# Side-chain changes in a minibinder against a bacterial DUF302 protein

The surface covered by the binder, on a bacterial DUF302 domain-containing protein, ran from a helix rich in charged residues, across a glycine-containing loop and the adjoining strands, to a pair of prolines at the start of another helix. A 63-residue minibinder lay across it with two helices joined by a short loop.

Target sequence: MTTTTSTRYGVFIDIEGSLDDVRPRVEELLKGEGFGILTEIDVKATMKTKLDLDVPAQVILGACNPPLAHRALSNELDVGLLLPCNVTLRDTEQGTTRVGFLDIEAMVSMVDNPVMDEVAADVSARFQRIRDALA

Starting binder sequence: SPMTEGEKRDLAFYEFTKAMLAEAEKTSSDRALYEAYKEEMEGFMRELERSMEAKRKAREAAS

This is the structural model for those sequences.
């Protein structure tokens, strides 16, 4: 069973399987929509290394679609602060992995820039196609 | 004359996109997804080449 939830900052979908089972498919679908992974934060490893804390698995992926990022930065130089295409994967501890997608349209609405609205809509549409494929 | 900030950005994105394509070629397991990605990224690289050339000509005309 697939569950979709939303917050003011993101859209989440729970996928059967471990983080390691789910992640390759998510990355593959991201690539199909033009996103490469530029950055990664392994939350579990970091907490263990830095604080000696055992926490459930979570990774934060910085996904980048170069044409869309180029368009954004060519139009609004400081928008890089607001344009992380973060995609997260988190172990729910209930046999599923929660995949989270930034609500980029909500985030760039503060910019009040029509070009940024267009970029955000394109990213949102690509993310929705990925979620549809995961569901 | 030195490159404009726009020219530098175009070049940086060209090299970045080229590196992303090389990585995807090595790591992709789904041929159809890779080919779609490649087509999109190569189109973007051609667009950047045209953009850089246009900006270079404008810079040289202004100096």
């Amino acid at each position: 069973m697939t569950t979709t939830t939303s917050t003011r900052y993101g859209v989440f979908i729970d996928i059967e399987g471990s983080l390691d089972d789910v992640r390759p498919r998510v990355e593959e679908l991201l690539k199909g929509e033009g996103f490469g992974i530029l950055t990664e934060i392994d939350v579990k490893a970091t907490m263990k290394t830095k604080l000696d804390l055992d926490v459930p698995a979570q990774v934060i992926l910085g996904a980048c679609n170069p044409p869309l990022a180029h368009r954004a930065l060519s139009n609004e130089l400081d928008v890089g602060l607001l344009l992380p295409c973060n995609v997260t994967l988190r172990d729910t501890e209930q046999g599923t992995t929660r995949v989270g997608f930034l609500d980029i349209e909500a985030m760039v609405s503060m910019v009040d820039n029509p070009v940024m609205d267009e970029v955000a809509a394109d990213v949102s549409a690509r993310f929705q196609r990925i979620r549809d494929a995961l569901a | 004359s030195p490159m404009t900030e726009g020219e530098k950005r175009d070049l940086a994105f060209y090299e970045f996109t080229k590196a992303m394509l090389a990585e995807a070629e090595k790591t992709s397991s789904d041929r159809a997804l890779y080919e779609a990605y490649k087509e999109e990224m190569e189109g973007f690289m051609r667009e950047l080449e045209r953009s850089m050339e246009a900006k270079r000509k404008a810079r040289e005309a202004a100096s």

All structures and outcomes described here were computed, and none was measured. Each variant carried one mutation and was compared with the current lead, initially the starting design.

## The rim of the interface

A24K, in binder helix 1, was predicted to be neutral. Alanine had rested against target K31, and lysine kept that contact while adding a hydrogen bond to the K31 backbone. Binder D30 lost its backbone hydrogen bond to target E28, which may have offset the gain. Alanine was retained.

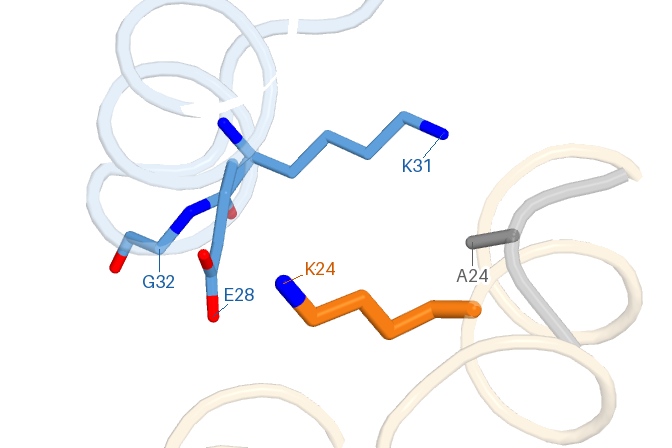
A24K with target E28, K31 and G32, showing the old side chain in gray, the new one in orange and target residues in blue. Each close-up shows one of several predicted models, with close polar atoms joined by dashes; the description keeps to bonds found in a majority of the models.

E40D, in binder helix 2, was expected to leave affinity about the same and was not adopted. Glutamate had formed a salt bridge with target R126, whereas the shorter aspartate made no stable contact, and the backbone bond from binder D30 to target E28 again disappeared. The salt bridge apparently contributed little, as is common for ion pairs exposed to water.

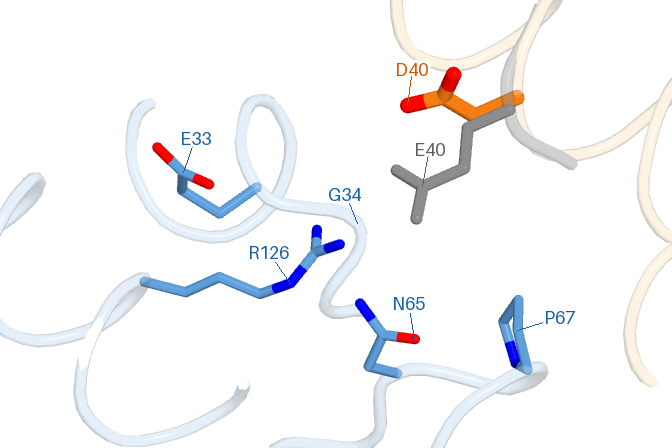
E40D with target E33, G34, N65, P67 and R126.

L48Y, further along helix 2, was predicted to impair binding. Leucine had lain against target H70 and was retained. The larger, more polar tyrosine may have fitted poorly there, but the variant could not be placed reliably on the target, so the cause remained uncertain.

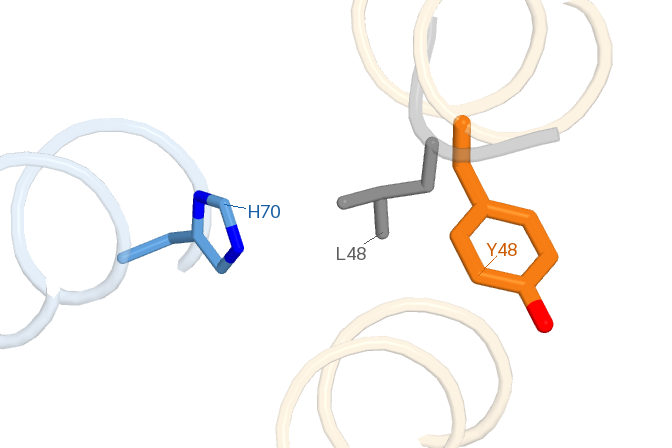
L48Y beside target H70.

L33Q, near the start of helix 2, was expected to enhance affinity greatly. Glutamine touched target E28 and G32, just as leucine had. The differences lay nearby: binder D30 gained a salt bridge with target R25, and binder A36 and M41 came against target G32 and G34, respectively. A polar amide plausibly suited this charged edge better than a hydrocarbon and let helix 2 settle more closely. This variant became the current lead.

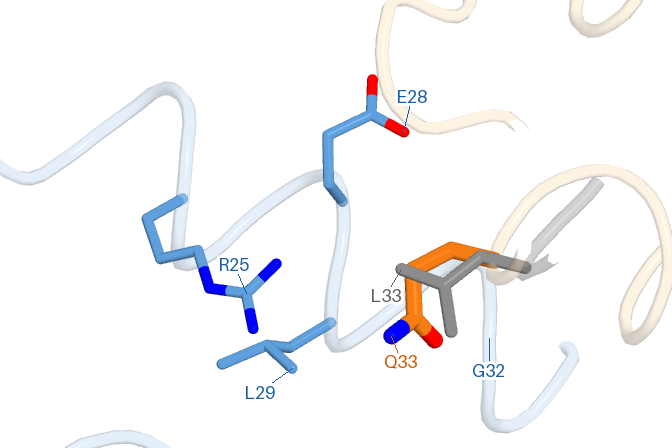
L33Q with target R25, E28, L29 and G32.

## The target's proline pair and the H70 helix

With M20F in helix 1, the binder was predicted to bind much more weakly. Methionine had contacted target G36, L38 and P66, and phenylalanine reached C64 as well. On binder helix 2, however, A36 left target G32, M41 left target G34, and E40 lost a hydrogen bond to target N65. The rigid ring may have propped the neighbouring helix away from the surface, and the mutation was discarded.

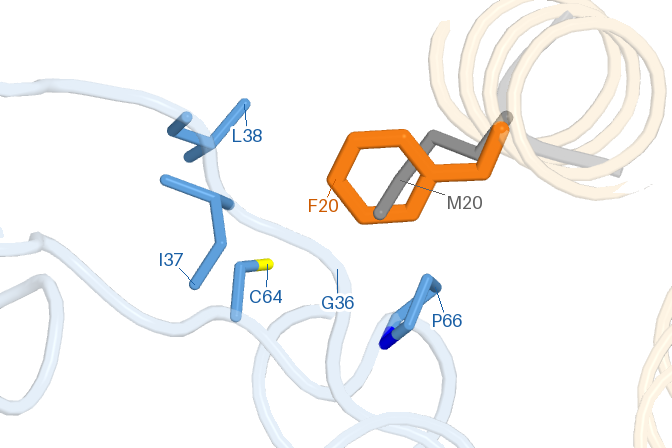
M20F with target G36, I37, L38, C64 and P66.

M41F, in helix 2, was predicted to be strongly deleterious and was also dropped. Methionine had spanned target G34, P66 and P67, but phenylalanine no longer reached P67. Binder A24 and A36 parted from target K31 and G32, and the salt bridge from binder D30 to target R25 broke. A flexible chain probably followed this glycine and proline surface better than a flat ring could.

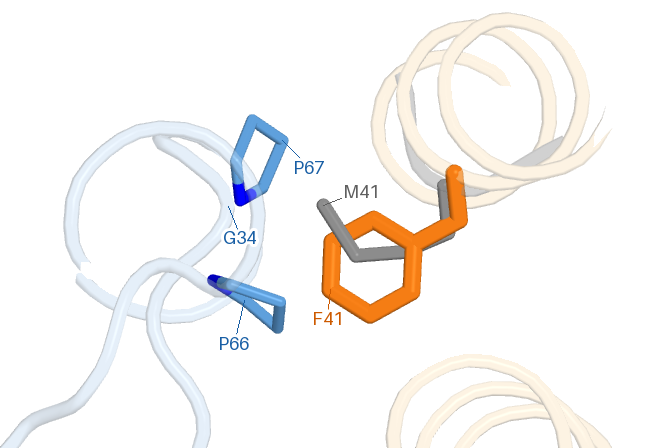
M41F against target G34, P66 and P67.

The F44Y variant, altered one turn further along helix 2, was far less likely to bind, by the model. Phenylalanine had covered target P66, P67 and H70, while tyrosine gave no dependable arrangement of the complex. Burying a hydroxyl without a partner could account for this, although there were no contacts with which to check the idea. Phenylalanine stayed.

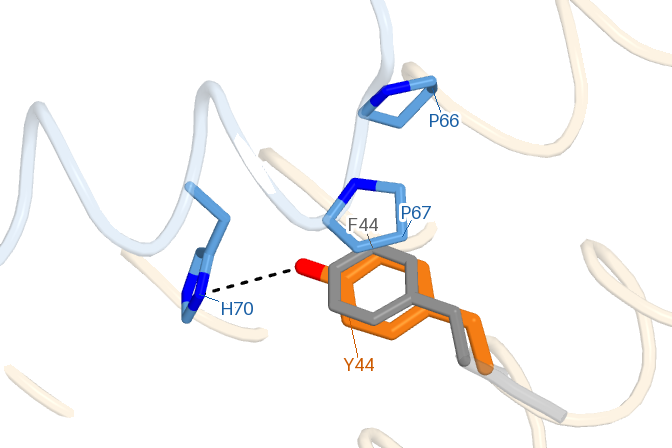
F44Y against target P66, P67 and H70.

R9P, early in helix 1, was expected to reduce affinity sharply and was not kept. Arginine had lain along target H70 and S74, and the position of the mutant binder was uncertain. Proline lacks the backbone NH needed for helical hydrogen bonding, so distortion of the helix may have mattered as much as loss of the side chain.

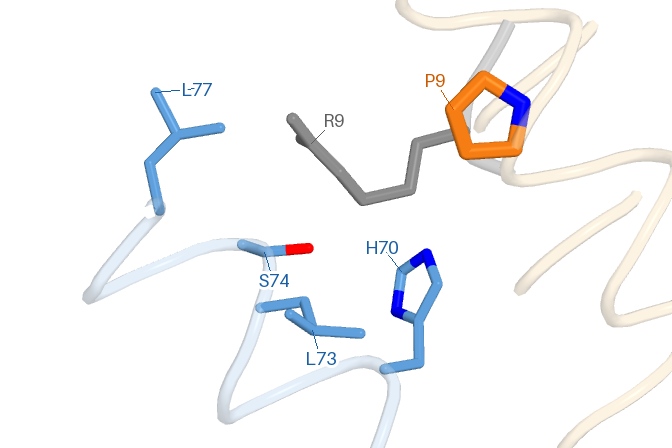
R9P with target H70, L73, S74 and L77.

## The surface around target K31

Y37F, in helix 2, was predicted to improve binding. Both rings rested on target K31 and G34. In the binder loop, S28 exchanged its hydrogen bond to target K31 for one to target E28 and settled against K31. Removing the hydroxyl may have spared the cost of stripping water from a polar group while preserving the aromatic face. The current lead now carried L33Q/Y37F.

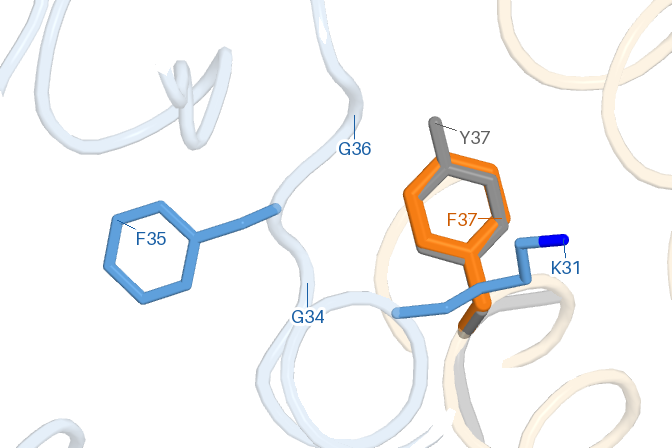
Y37F with target K31, G34, F35 and G36.

At the same position, F37L was predicted to impair binding severely. Leucine only grazed target K31 and G34, and binder S28 lost its hold on target E28 and K31, as did binder R9 on target S74. New hydrogen bonds from binder T27 to target K31 and binder S29 to target E28 did not compensate. Hydrophobicity alone seemed insufficient without the reach and flat face of the ring, which was retained.

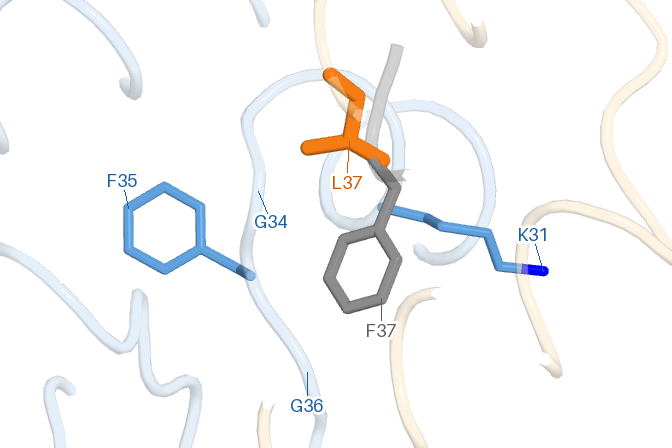
F37L with target K31, G34, F35 and G36.

By the model, S28W in the binder loop made binding much less likely. Tryptophan still touched target K31 but gave up serine's hydrogen bond to target E28, and binder S29 lost its backbone bond to that glutamate. Binder A24 left target K31, while binder R9 shifted from target H70 to L73. The indole was probably too bulky for this turn, and serine was kept.

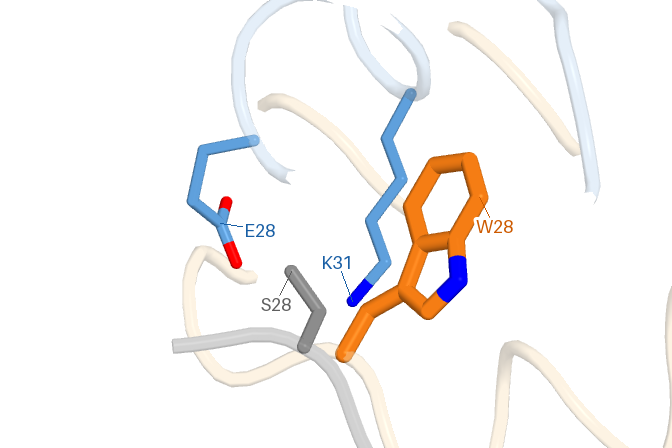
S28W beside target E28 and K31.

## The contact face of binder helix 1

F16M was predicted to be beneficial. Phenylalanine had contacted target L38, C64 and P66, whereas methionine touched only L38 and P66. No new contact explained the gain, though a slimmer side chain may have relieved crowding. The mutation was carried forward, giving a current lead of F16M/L33Q/Y37F.

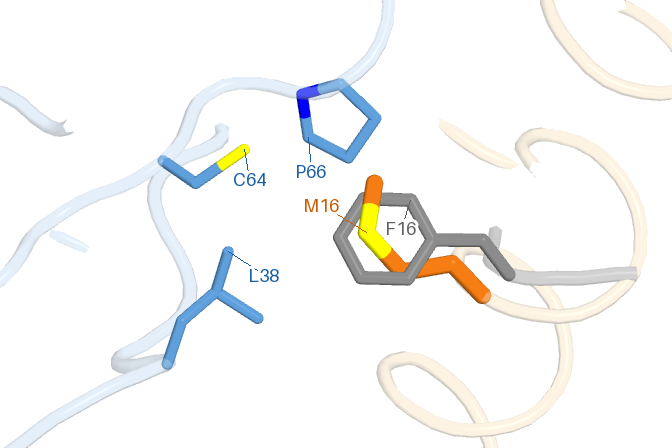
F16M with target L38, C64 and P66.

The F13H variant was predicted to bind more weakly and was set aside. Phenylalanine had occupied a patch formed by target P66, A69, H70 and L73. Histidine stayed against H70 and L73 and hydrogen-bonded to H70, but withdrew from P66 and A69. Although binder T17 now reached target P66, the broad nonpolar coverage appeared to be worth more than the new interactions.

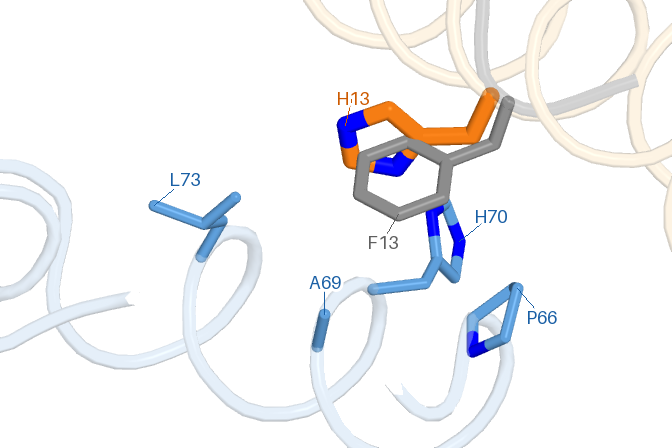
F13H with target P66, A69, H70 and L73.

A large reduction in affinity was expected from A24W. Tryptophan touched target K31 as alanine had, but binder S28 lost its contacts with target E28 and K31, and binder S29 its backbone bond to E28. Since lysine had been tolerated here in the starting design, rigid bulk seemed a likelier cause than length. The lead was unchanged.

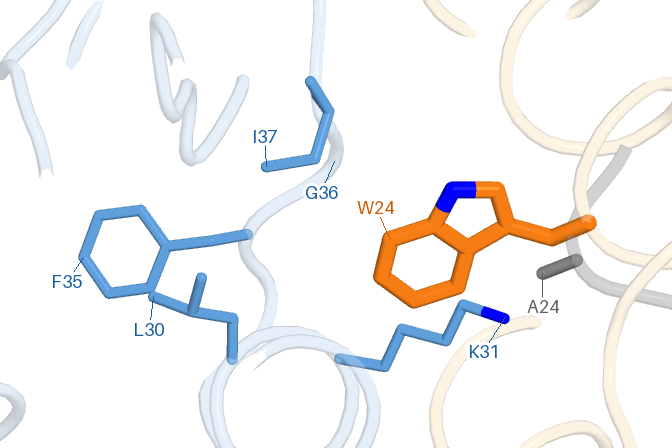
A24W with target L30, K31, F35, G36 and I37.

T27N, at the end of helix 1, was predicted to have little effect on binding and was not adopted. In this background, both residues made only glancing contact with target E28 and K31. Binder S28 stopped packing against target K31 and moved its hydrogen bond from target E28 to K31, suggesting that the loop could exchange polar partners at little cost.

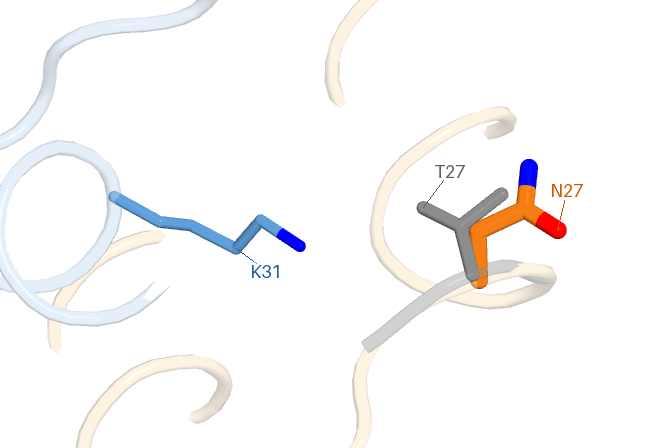
T27N beside target K31.

## The binder loop and the central contacts

D30L, in the binder loop, was predicted to be highly deleterious. Aspartate had made a salt bridge with target R25 and a backbone hydrogen bond to target E28, while leucine merely leaned on E28. Binder S28 also disengaged from target E28 and K31, and binder M20 from target L38. The carboxylate probably helped anchor the loop to the charged helix, and it was retained.

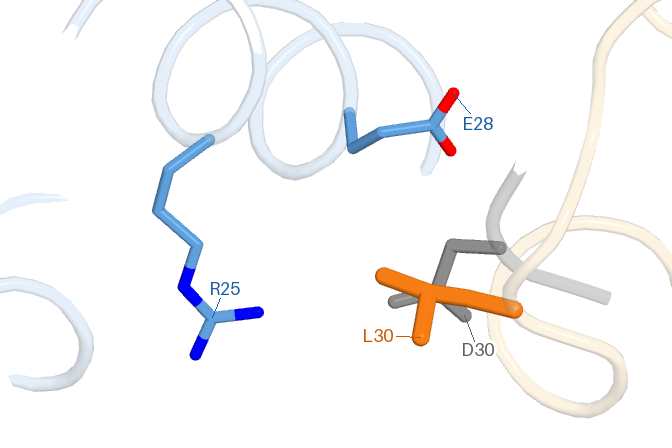
D30L with target R25 and E28.

For M16L in helix 1, the predicted effect was neutral, so methionine stayed. Leucine only brushed target L38 and lacked methionine's contact with target P66. That this mattered so little suggested that the earlier gain at position 16 had come from removing the aromatic ring more than from any particular contact of methionine.

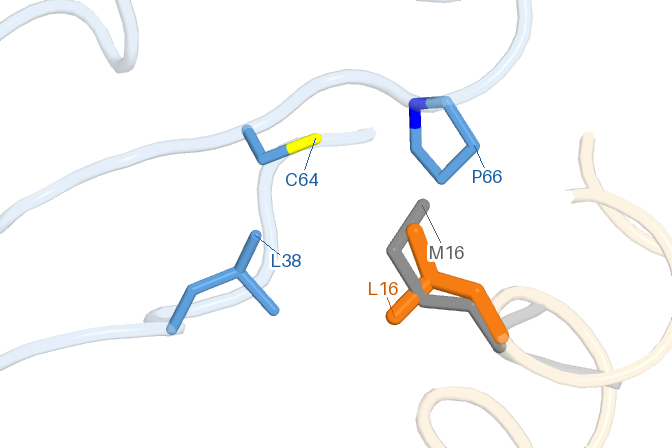
M16L with target L38, C64 and P66.

With F37R in helix 2, the binder was predicted to bind far more weakly. Arginine kept the ring's contacts with target K31 and G34 and added G32. Binder R9 and T27 gained hydrogen bonds to target S74 and K31, and binder M16 reached target C64. Meanwhile, binder R9 left target H70, binder A24 left target K31, and binder S28 lost its bond to target E28. A positive charge beside target K31, together with loss of the ring, plausibly outweighed the additions, and the mutation was dropped.

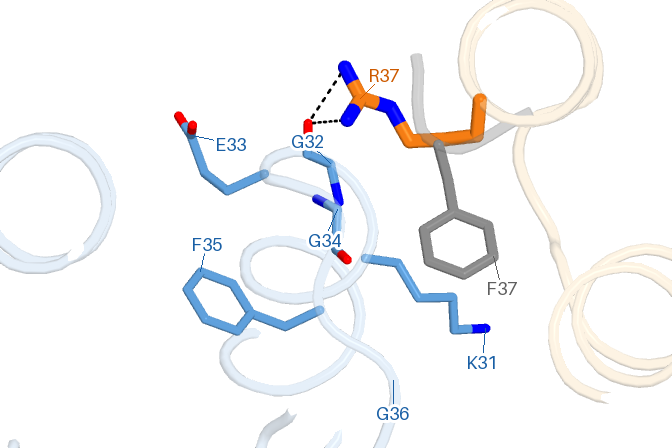
F37R with target K31, G32, E33, G34, F35 and G36.

## The interface as a whole

The best design overall was F16M/L33Q/Y37F. It was predicted to bind much more tightly than the starting design, and its interface was modelled with confidence.

Final binder sequence: SPMTEGEKRDLAFYEMTKAMLAEAEKTSSDRAQYEAFKEEMEGFMRELERSMEAKRKAREAAS

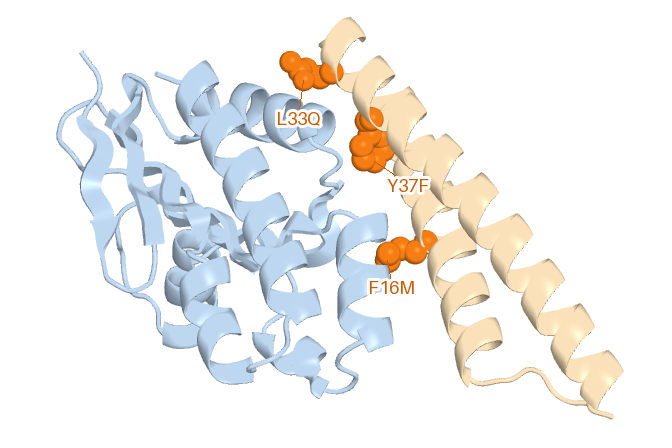
The final complex, with the target in pale blue, the binder in pale orange and the side chains of F16M/L33Q/Y37F as orange spheres.

The predictions favored a nonpolar centre over target P66, P67 and H70, with phenylalanine at binder positions 13 and 44, leucine at 48 and flexible methionines at 20 and 41. Binder position 16 did well with methionine or leucine, whereas position 37 was best served by a phenylalanine ring against target K31 and G34. Along the target's charged helix, they favored polar binder residues: serine at 28, aspartate at 30 facing target R25, and glutamine at 33, which gave the largest predicted gain. Binder positions 27 and 40 tolerated conservative changes.

The predictions disfavored phenylalanine at binder positions 16, 20 and 41, tryptophan at 24 and 28, leucine at 30 and 33, and proline at 9. They also argued against polar rings at 13, 37, 44 and 48, and against replacing the ring at 37 with leucine or arginine. Overall, they favored side chains that let both helices and the loop sit on the target together, even over those that added a local contact.